# Substitutions in an antibody Fv directed at an XRE family transcriptional regulator

The target is an XRE family transcriptional regulator from the Terrabacteria group: MAGKPQAEKAVERFPELGCFAVAVRRIVYEKGMTLDNAIKKSGISKSAWFAGMAGSGGKPSRLPSLASFFAIADGLGITPEELIAAMRKEAEVREKSNGERAENDE

The starting Fv, with its heavy (HC) and light (LC) chains each numbered sequentially, is: VH: QVQLVQSGAEVKKPGASVKVSCKASGYYFGTGTMHWVRQAPGQGLEWMGRIWPSDGDTKYAPRLQDRVTMTRDTSTSTVYMELSSLRSEDTAVYYCARSTNISRGFHYWGQGTTVTVSS VL: DVVMTQSPLSLPVTLGQPASISCKSSQSLLDKDGKNYLNWFQQRPGQSPRRLIYEGSNRSSGVPDRFSGSGSGTDFTLKISRVEAEDVGVYYCMQTFKRPLTFGQGTRLEIK

Backbone model:
């Protein structure tokens, strides 16, 4: 691969970006929604919805556009700010769990 | 751009304490872990401990555990390292360094803070 | 504590020639996730350390491709294919597998 994709570089700097998919899935689960209903409410295609979801585990193949991000938040019934907060919470939990696993091998 | 800016150089007498600050910018302060590493003149690197800025949880190197305290202030995005009961062998450059995935070590480092402990 | 042993500690090199630095750990740094918790840093004179290699073999962003890392488990190597004047400094390996995190003693690379 000639150079790192822009998404990988962004996630290295902003780890919460790698938590987009898991944050969305958690919100869908917690609100008792179906994924199909959330996508329908967002007004974007399934293809656009899943474009930013690939690469679970913090390695997305592509990040959502700003427009898709707003549409997805709307489909979830939350504000963009709330979606960012959910992504940050997921990043904090993931990073602490991973760090403690490595650091606790006494 | 991620920046870690540390407080200025300190000169202390044996028995005193020093508190070094590390102000983070360019990212969400709750992500990643802040580590402190020191380097005595002409010597190698020694890990001192780390703090999780999101909840303030700390782990310290056993050699320093009784003398080091790490804290953070989320409102200023600043991490602090305090070393008490200073000795001449605590003379070193003190670095803060950020880890976002511990398997990848420390991608971002502060500029270092020189602490000199002398009679 | 995991002991990290570097060799050589002093490495004079002719410009344009390769350099190789060994790092051995007192226990395996390979975790169940398939990653080696071993990183390499460069410290140029008067500067903060700079990450070169993470997870044993992955080059950090912005690091020239003349730097490479290899090895697994307990034995790791940093190679510079053609040493340049800007490569002068001290090189450290560090393990993040187990607390306390520990560094090798450092290898001072000099141009002879």
């Amino acid at each position: 691969m000639a150079g790192k994709p822009q998404a990988e570089k962004a996630v290295e700097r902003f780890p919460e970006l790698g938590c987009f998919a898991v944050a969305v899935r958690r919100i869908v689960y917690e609100k008792g929604m179906t994924l199909d209903n959330a996508i329908k409410k967002s007004g974007i295609s399934k293809s656009a919805w899943f474009a930013g979801m690939a690469g679970s585990g913090g390695k997305p193949s592509r990040l959502p556009s700003l427009a898709s991000f707003f549409a997805i938040a709307d489909g979830l019934g939350i504000t963009p700010e709330e979606l960012i907060a959910a992504m940050r919470k997921e990043a904090e939990v993931r990073e602490k769990s991973n760090g403690e696993r490595a650091e606790n091998d006494e | 751009q991620v920046q870690l800016v540390q407080s200025g150089a300190e000169v202390k007498k044996p028995g005193a304490s020093v508190k070094v600050s590390c102000k983070a910018s360019g990212y969400y302060f709750g992500t990643g872990t802040m580590h402190w590493v020191r380097q005595a003149p002409g010597q190698g690197l020694e890990w001192m401990g780390r703090i999780w800025p999101s909840d303030g949880d700390t782990k310290y190197a056993p050699r320093l555990q009784d003398r080091v305290t790490m804290t953070r202030d989320t409102s200023t995005s600043t991490v602090y390292m305090e070393l008490s009961s200073l000795r001449s062998e605590d003379t070193a450059v003190y670095y803060c360094a950020r880890s976002t995935n511990i398997s990848r070590g420390f991608h971002y480092w502060g500029q270092g803070t020189t602490v000199t402990v002398s009679s | 504590d995991v002991v990290m042993t570097q060799s050589p500690l002093s490495l004079p090199v002719t410009l344009g020639q390769p350099a190789s630095i060994s790092c051995k750990s007192s226990q395996s740094l390979l975790d169940k996730d398939g990653k080696n918790y071993l990183n390499w840093f460069q410290q140029r004179p008067g500067q903060s350390p700079r990450r070169l290699i993470y997870e044993g073999s992955n080059r950090s962003s912005g690091v020239p491709d003349r730097f490479s890392g290899s090895g697994s488990g307990t034995d790791f190597t940093l190679k510079i294919s053609r040493v340049e004047a800007e490569d002068v400094g001290v090189y450290y390996c560090m393990q993040t597998f187990k607390r306390p995190l520990t560094f090798g003693q450092g290898t001072r690379l000099e141009i002879k």

All structures here are computed, and every binding outcome is inferred from them rather than measured.

## 1. HC Y27M/R98N and LC F97R

HC Tyr27 grazes target Arg13, HC Arg98 grazes target Arg13 and Pro15, and LC Phe97 rests against target Asp105. The mutant is expected to bind far less avidly than the starting design. No reliable complex emerges, so the cause remains open.

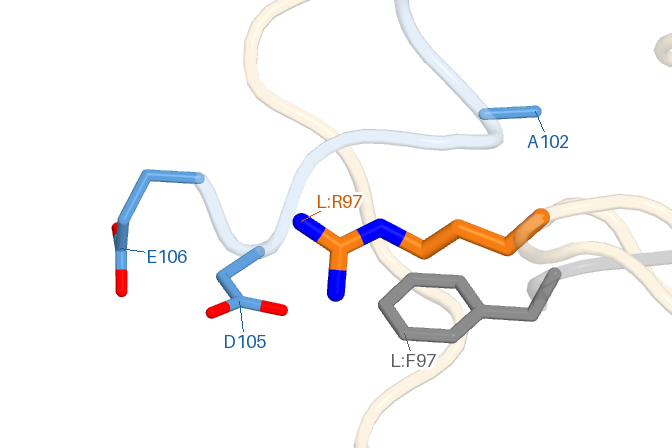
LC F97R near target Ala102, Asp105 and Glu106, with the old side chain gray, the new one orange and target residues blue. Each close-up shows one of several predicted models, with close polar atoms joined by dashes; the discussion ignores those that don't recur across predictions.

## 2. HC T31Y/W52N and LC R99G

HC Thr31 contacts target Pro15, HC Trp52 covers target Glu95, Lys96 and Gly99, and LC Arg99 bonds to target Glu103 and Asn104. When modeled, these substitutions appear to impair binding severely. The Fv cannot be placed with confidence; losing both an aromatic surface and a salt bridge may contribute.

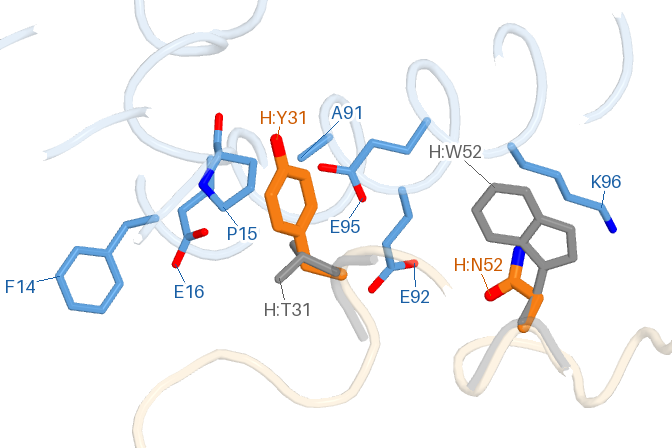
HC T31Y/W52N overlaid on the earlier pose, with target Pro15, Glu95 and Lys96.

## 3. HC G32S

The backbone of HC Gly32 hydrogen-bonds to target Glu95. The predicted effect of serine is about neutral, and it is not kept. HC Ser32 only brushes target Pro15, and contacts gained and lost elsewhere seem to cancel.

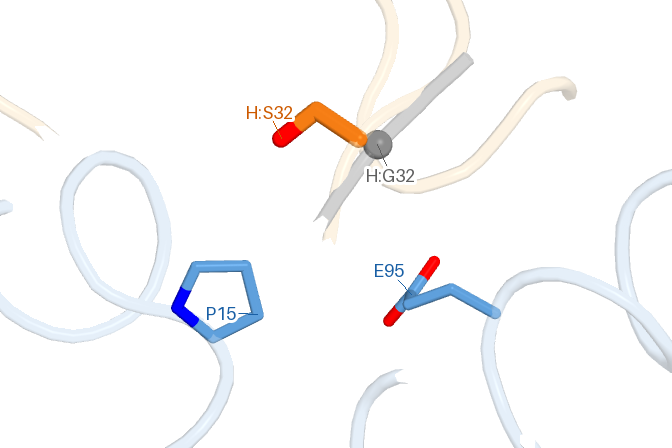
HC G32S with target Pro15 and Glu95.

## 4. HC G30K

HC Gly30 scarcely reaches target Glu92. Following G30K, the Fv is predicted to bind more strongly, and it becomes the working design. The lysine lies against Glu92, while HC Val2 and Gly26 gain contacts with target Arg13. A long, positive side chain probably suits this acidic stretch of helix, although no salt bridge is modeled for it.

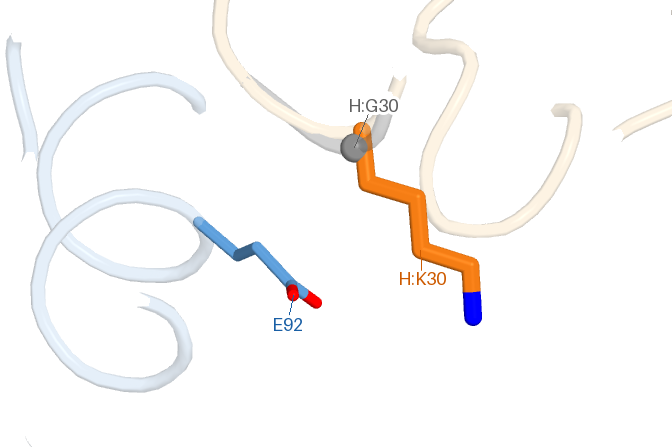
HC G30K with target Glu92.

## 5. HC Y108P

HC Tyr108 lightly touches target Glu12 and Arg13. The variant is computed to be on par with the working design, which stands. Proline makes no lasting contact, and HC Thr100 and His107 release target Glu12, perhaps offset by a backbone hydrogen bond from HC Gly32 to target Glu95.

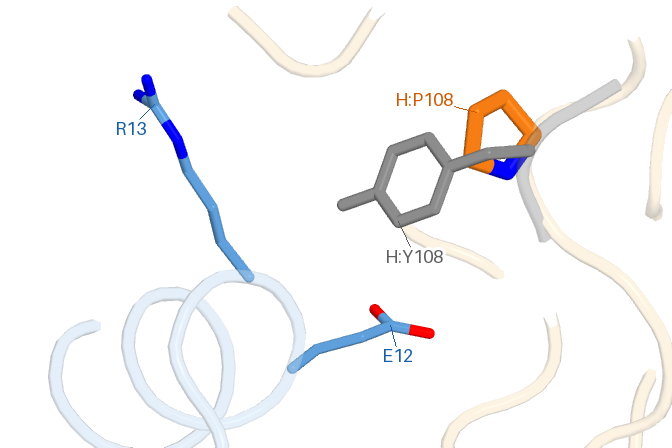
HC Y108P with target Glu12 and Arg13.

## 6. HC W52S/R104Q and LC F97Q

HC Trp52 spans target Glu92, Glu95 and Lys96, HC Arg104 sits near the like-charged target Lys59, and LC Phe97 skims target Ala102 and Glu103. This mutant is expected to bind less avidly than the working design. HC Ser52 retains only a faint contact with target Glu95, and neither glutamine engages firmly. Lost packing plausibly outweighs any relief of repulsion.

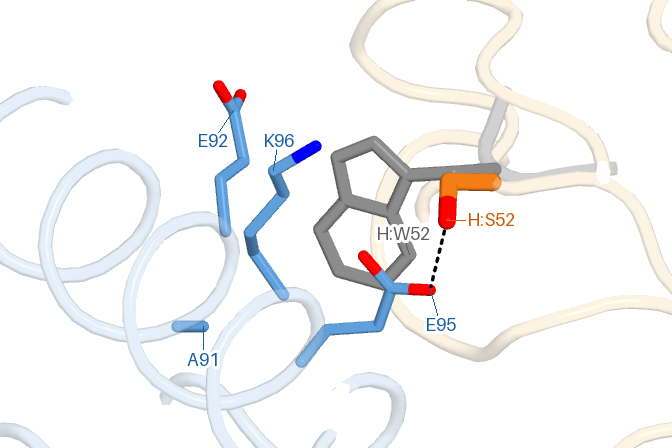
HC W52S with target Glu92, Glu95 and Lys96.

## 7. HC Y28D/Y108F and LC D33S

HC Tyr28 leans on target Arg88 and hydrogen-bonds to target Glu92, HC Tyr108 grazes target Glu12 and Arg13, and LC Asp33 pairs with target Arg101. In the model, the combination greatly impairs binding. No dependable pose results, though an aspartate near target Glu92 could be repelled.

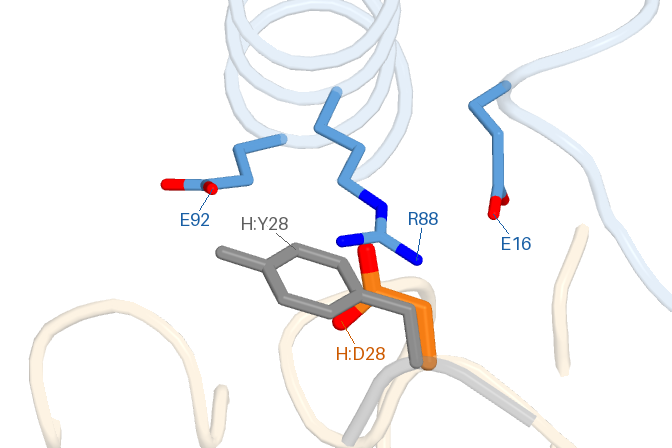
HC Y28D overlaid on the earlier pose, with target Glu16, Arg88 and Glu92.

## 8. HC Y28N/W52R and LC K98S

HC Tyr28 and Trp52 together cover the target helix from Arg88 to Lys96, while LC Lys98 brushes target Ala102, Glu103 and Glu106. The prediction is strongly unfavorable. Two aromatic contacts change at once, but without a trustworthy structure no single substitution can be blamed.

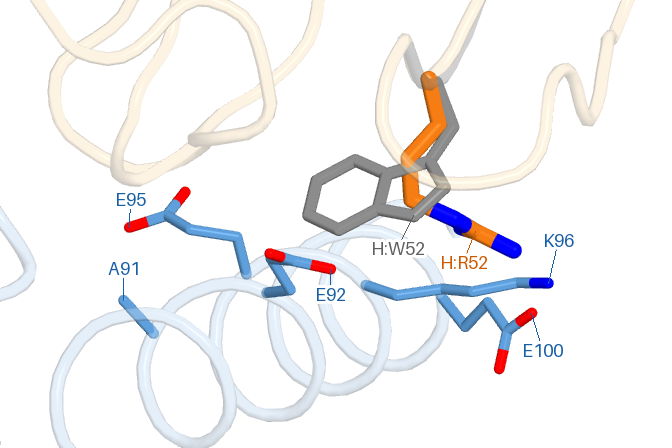
HC W52R overlaid on the earlier pose, with target Glu92, Glu95, Lys96 and Glu100.

## 9. HC D57R/R98Y/I102H

HC Asp57 lies near target Glu100, HC Arg98 hydrogen-bonds to the target Arg13 backbone, and HC Ile102 skims target Asn98, Gly99 and Ala102. Following these substitutions, predicted binding is much weaker. HC Arg57 turns a repulsion into a salt bridge with Glu100, and HC His102 meets Ala102. However, the backbone bonds to target Glu12 and Arg13 disappear, which may cost more than the new charge pair returns.

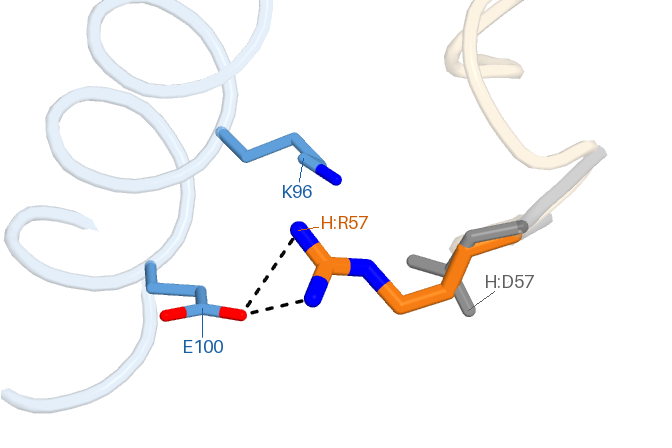
HC D57R with target Lys96 and Glu100.

## 10. HC S54R

HC Ser54 hydrogen-bonds to target Glu92. The variant is computed to be a looser binder than the working design. Arginine forms a salt bridge with Glu92, but HC Trp52 loses its packing there. The larger side chain may crowd its neighbor, and exposed salt bridges often yield little.

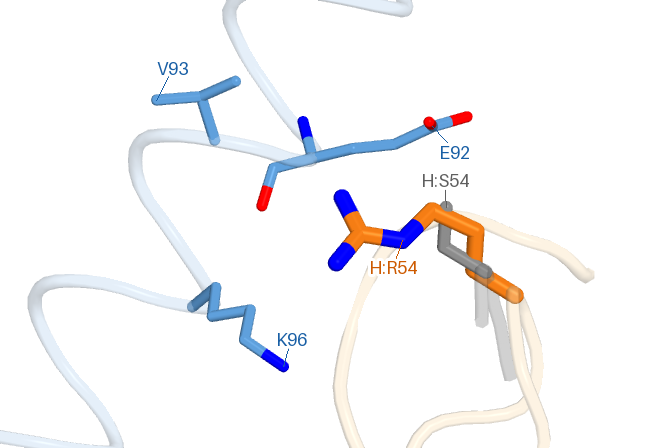
HC S54R with target Glu92, Val93 and Lys96.

## 11. HC G32Y/H107R and LC R99K

HC Gly32 grazes target Glu95, HC His107 rests on target Glu12, and LC Arg99 forms a salt bridge with target Glu103. The mutant is expected to bind far less avidly than the working design. Its placement is uncertain, so crowding by the bulkier HC residues is only a conjecture.

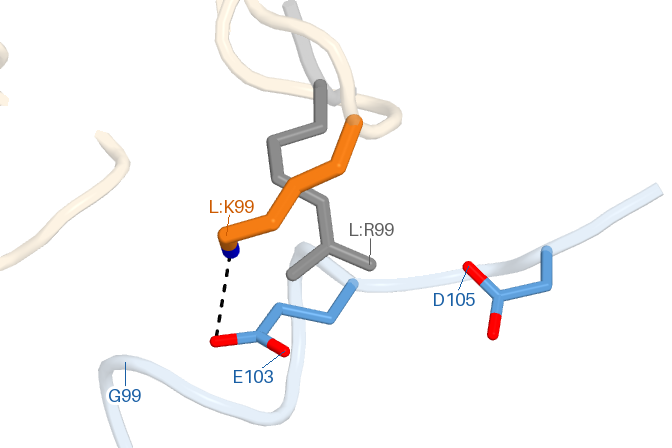
LC R99K with target Gly99, Glu103 and Asp105.

## 12. HC R50E and LC D31N/T96V

Salt bridges join HC Arg50 to target Glu103 and LC Asp31 to target Arg101, while LC Thr96 brushes target Ala102 and Glu103. As modeled, the substitutions impair binding. Both bridges vanish, the pose shifts, and HC Trp52 loses its packing. Charge reversal opposite Glu103 is a plausible cause, though it is not isolated.

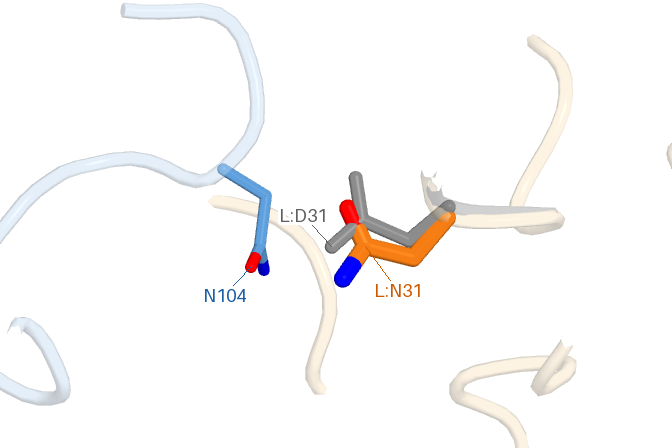
LC D31N with target Asn104, the earlier binder overlaid on the new pose.

## 13. HC W52R/S99D/N101Y

HC Trp52 lies across target Glu92, Glu95 and Lys96, whereas HC Ser99 and Asn101 hardly reach target Glu95. The prediction is favorable, and all three substitutions enter the working design.

In a shifted pose, HC Tyr101 packs among target Pro15, Ala91, Arg94 and Asn98, and hydrogen-bonds to the Pro15 backbone and, through its own backbone, to Glu95. HC Arg52 still covers Glu95 and Lys96, and HC Ile102 reaches target Val11, Pro15 and Lys59. A ring bridging two target helices may outweigh both the lost salt bridges and the like charge of HC Asp99 near Glu95, but the gain belongs to the set.

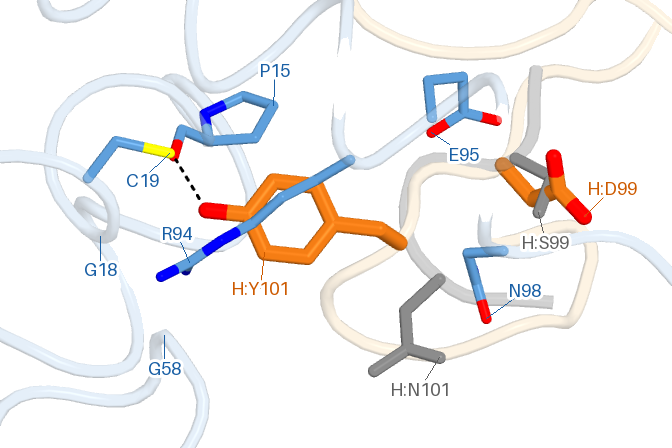
HC S99D/N101Y with target Pro15, Arg94, Glu95 and Asn98.

## 14. HC G32S

In the new pose, HC Gly32 only skims target Glu95. Following G32S, the Fv is predicted to bind about as strongly as before, and the working design stands. Serine makes the same marginal contact. HC Arg52 trades packing on Glu95 for a salt bridge with target Glu100, among changes that apparently balance.

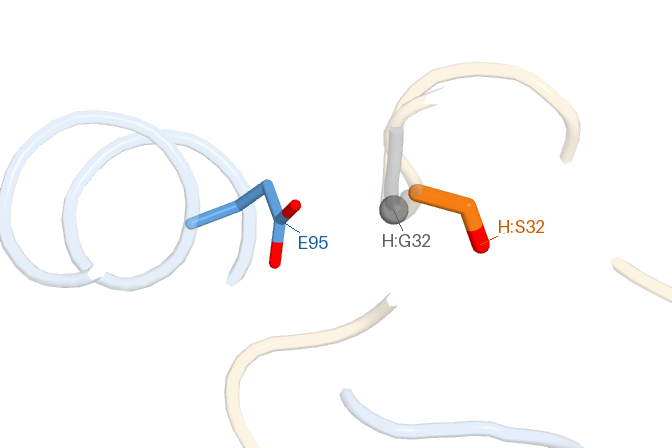
HC G32S with target Glu95.

## 15. HC G32S/T100N and LC D31N

HC Gly32 grazes target Glu95, HC Thr100 rests on target Pro15, and LC Asp31 pairs with target Arg101. The variant is computed to bind more tightly and becomes the working design.

HC Asn100 keeps the Pro15 contact and adds a hydrogen bond to the target Glu12 backbone. LC Asn31 gives up the salt bridge, but HC Arg52 and Arg104 gain bridges to target Glu100 and Glu95, respectively. Since G32S alone is neutral, the gain probably requires at least one of the asparagines.

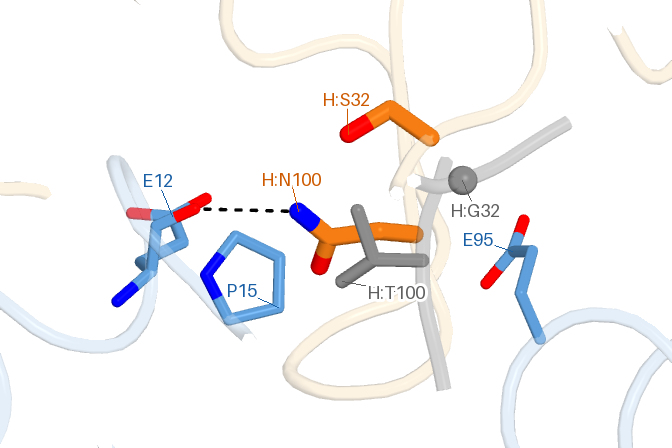
HC G32S/T100N with target Glu12, Pro15 and Glu95.

## 16. HC Y28H/D55L and LC Y37I

HC Tyr28 engages target Arg88 and Glu92, HC Asp55 brushes target Lys96, and LC Tyr37 has no stable contact. The mutant is expected to bind less avidly than the working design. HC Leu55 now lies against Lys96, and HC His28 still meets Arg88 but lacks the hydrogen bond to Glu92. The shorter reach of histidine may contribute to the loss.

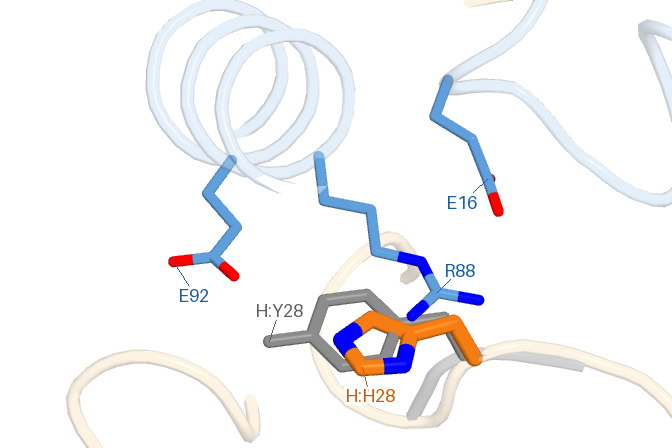
HC Y28H with target Glu16, Arg88 and Glu92.

## 17. HC Y27R/R52Y/S103G

HC Tyr27 grazes target Arg13 and Phe14, HC Arg52 engages target Glu95, Lys96 and Glu100, and HC Ser103 hydrogen-bonds to target Glu12. Modeled together, the substitutions sharply impair binding. The Fv adopts a different pose, with HC Arg27 against target Tyr29. Removing the partners of Glu100 and Glu12 may destabilize the previous arrangement.

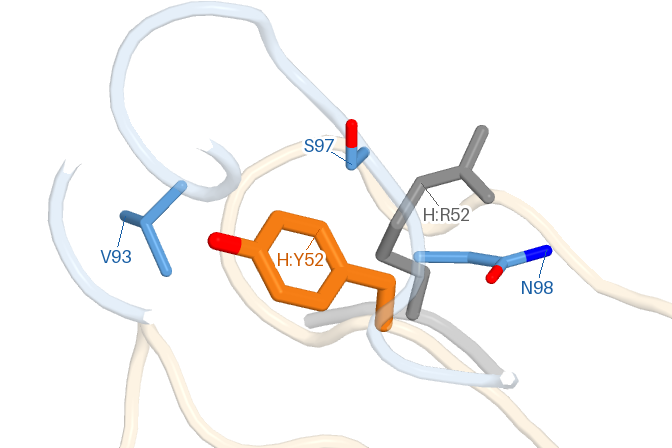
HC R52Y with target Val93, Ser97 and Asn98, the earlier binder overlaid on the new pose.

## 18. HC G26S/Y28L and LC S61G

The HC Gly26 backbone hydrogen-bonds to target Arg13, HC Tyr28 holds target Arg88 and Glu92, and LC Ser61 skims target Lys9. The predicted effect is strongly unfavorable. HC Leu28 lies on target Phe14 instead, and HC positions 2, 26 and 98 all lose Arg13. Either HC substitution could have repositioned CDR-H1.

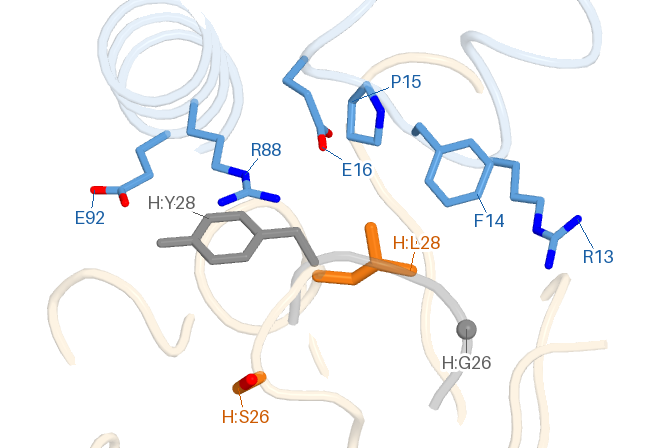
HC G26S/Y28L with target Arg13, Phe14, Arg88 and Glu92.

## The final design and what the predictions favor

The best design, from step 15, carries HC G30K/G32S/W52R/S99D/T100N/N101Y and LC D31N. Its interface is modeled with confidence, and it is predicted to bind far more strongly than the starting Fv.

Its sequence is: VH: QVQLVQSGAEVKKPGASVKVSCKASGYYFKTSTMHWVRQAPGQGLEWMGRIRPSDGDTKYAPRLQDRVTMTRDTSTSTVYMELSSLRSEDTAVYYCARDNYISRGFHYWGQGTTVTVSS VL: DVVMTQSPLSLPVTLGQPASISCKSSQSLLNKDGKNYLNWFQQRPGQSPRRLIYEGSNRSSGVPDRFSGSGSGTDFTLKISRVEAEDVGVYYCMQTFKRPLTFGQGTRLEIK

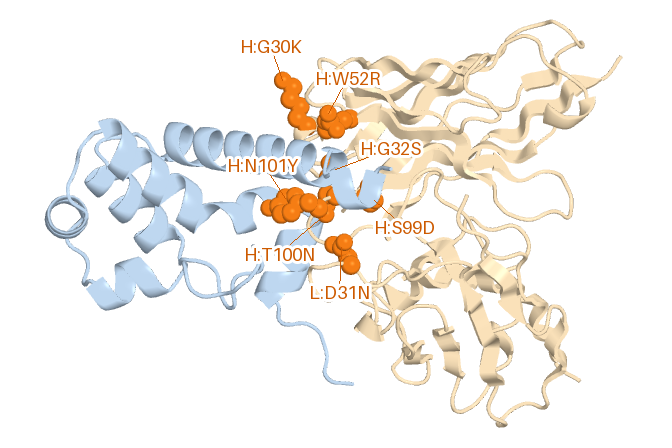
The final complex, with the target pale blue, the binder pale orange and side chains that differ from the start as orange spheres.

The predictions favor a binder that holds two target segments at once, Val11 to Pro15 and the acidic helix from Arg88 onward. CDR-H3 joins them through an aromatic hydrogen-bond donor at HC 101, with a hydrophobic residue at HC 102 and polar partners for target Glu12 at HC 100, 103 and 107. Along the helix, long positive side chains suit HC 30, 52 and 104, facing target Glu92, Glu100 and Glu95, although only the benefit of HC Lys30 is isolated.

Charge matching alone is insufficient, since HC 54 fares better with serine than with arginine. On the evidence of combined substitutions, the predictions also discourage replacing HC Tyr28, shortening the side chain at HC 52, or disturbing HC Gly26 and Arg98, which anchor target Arg13.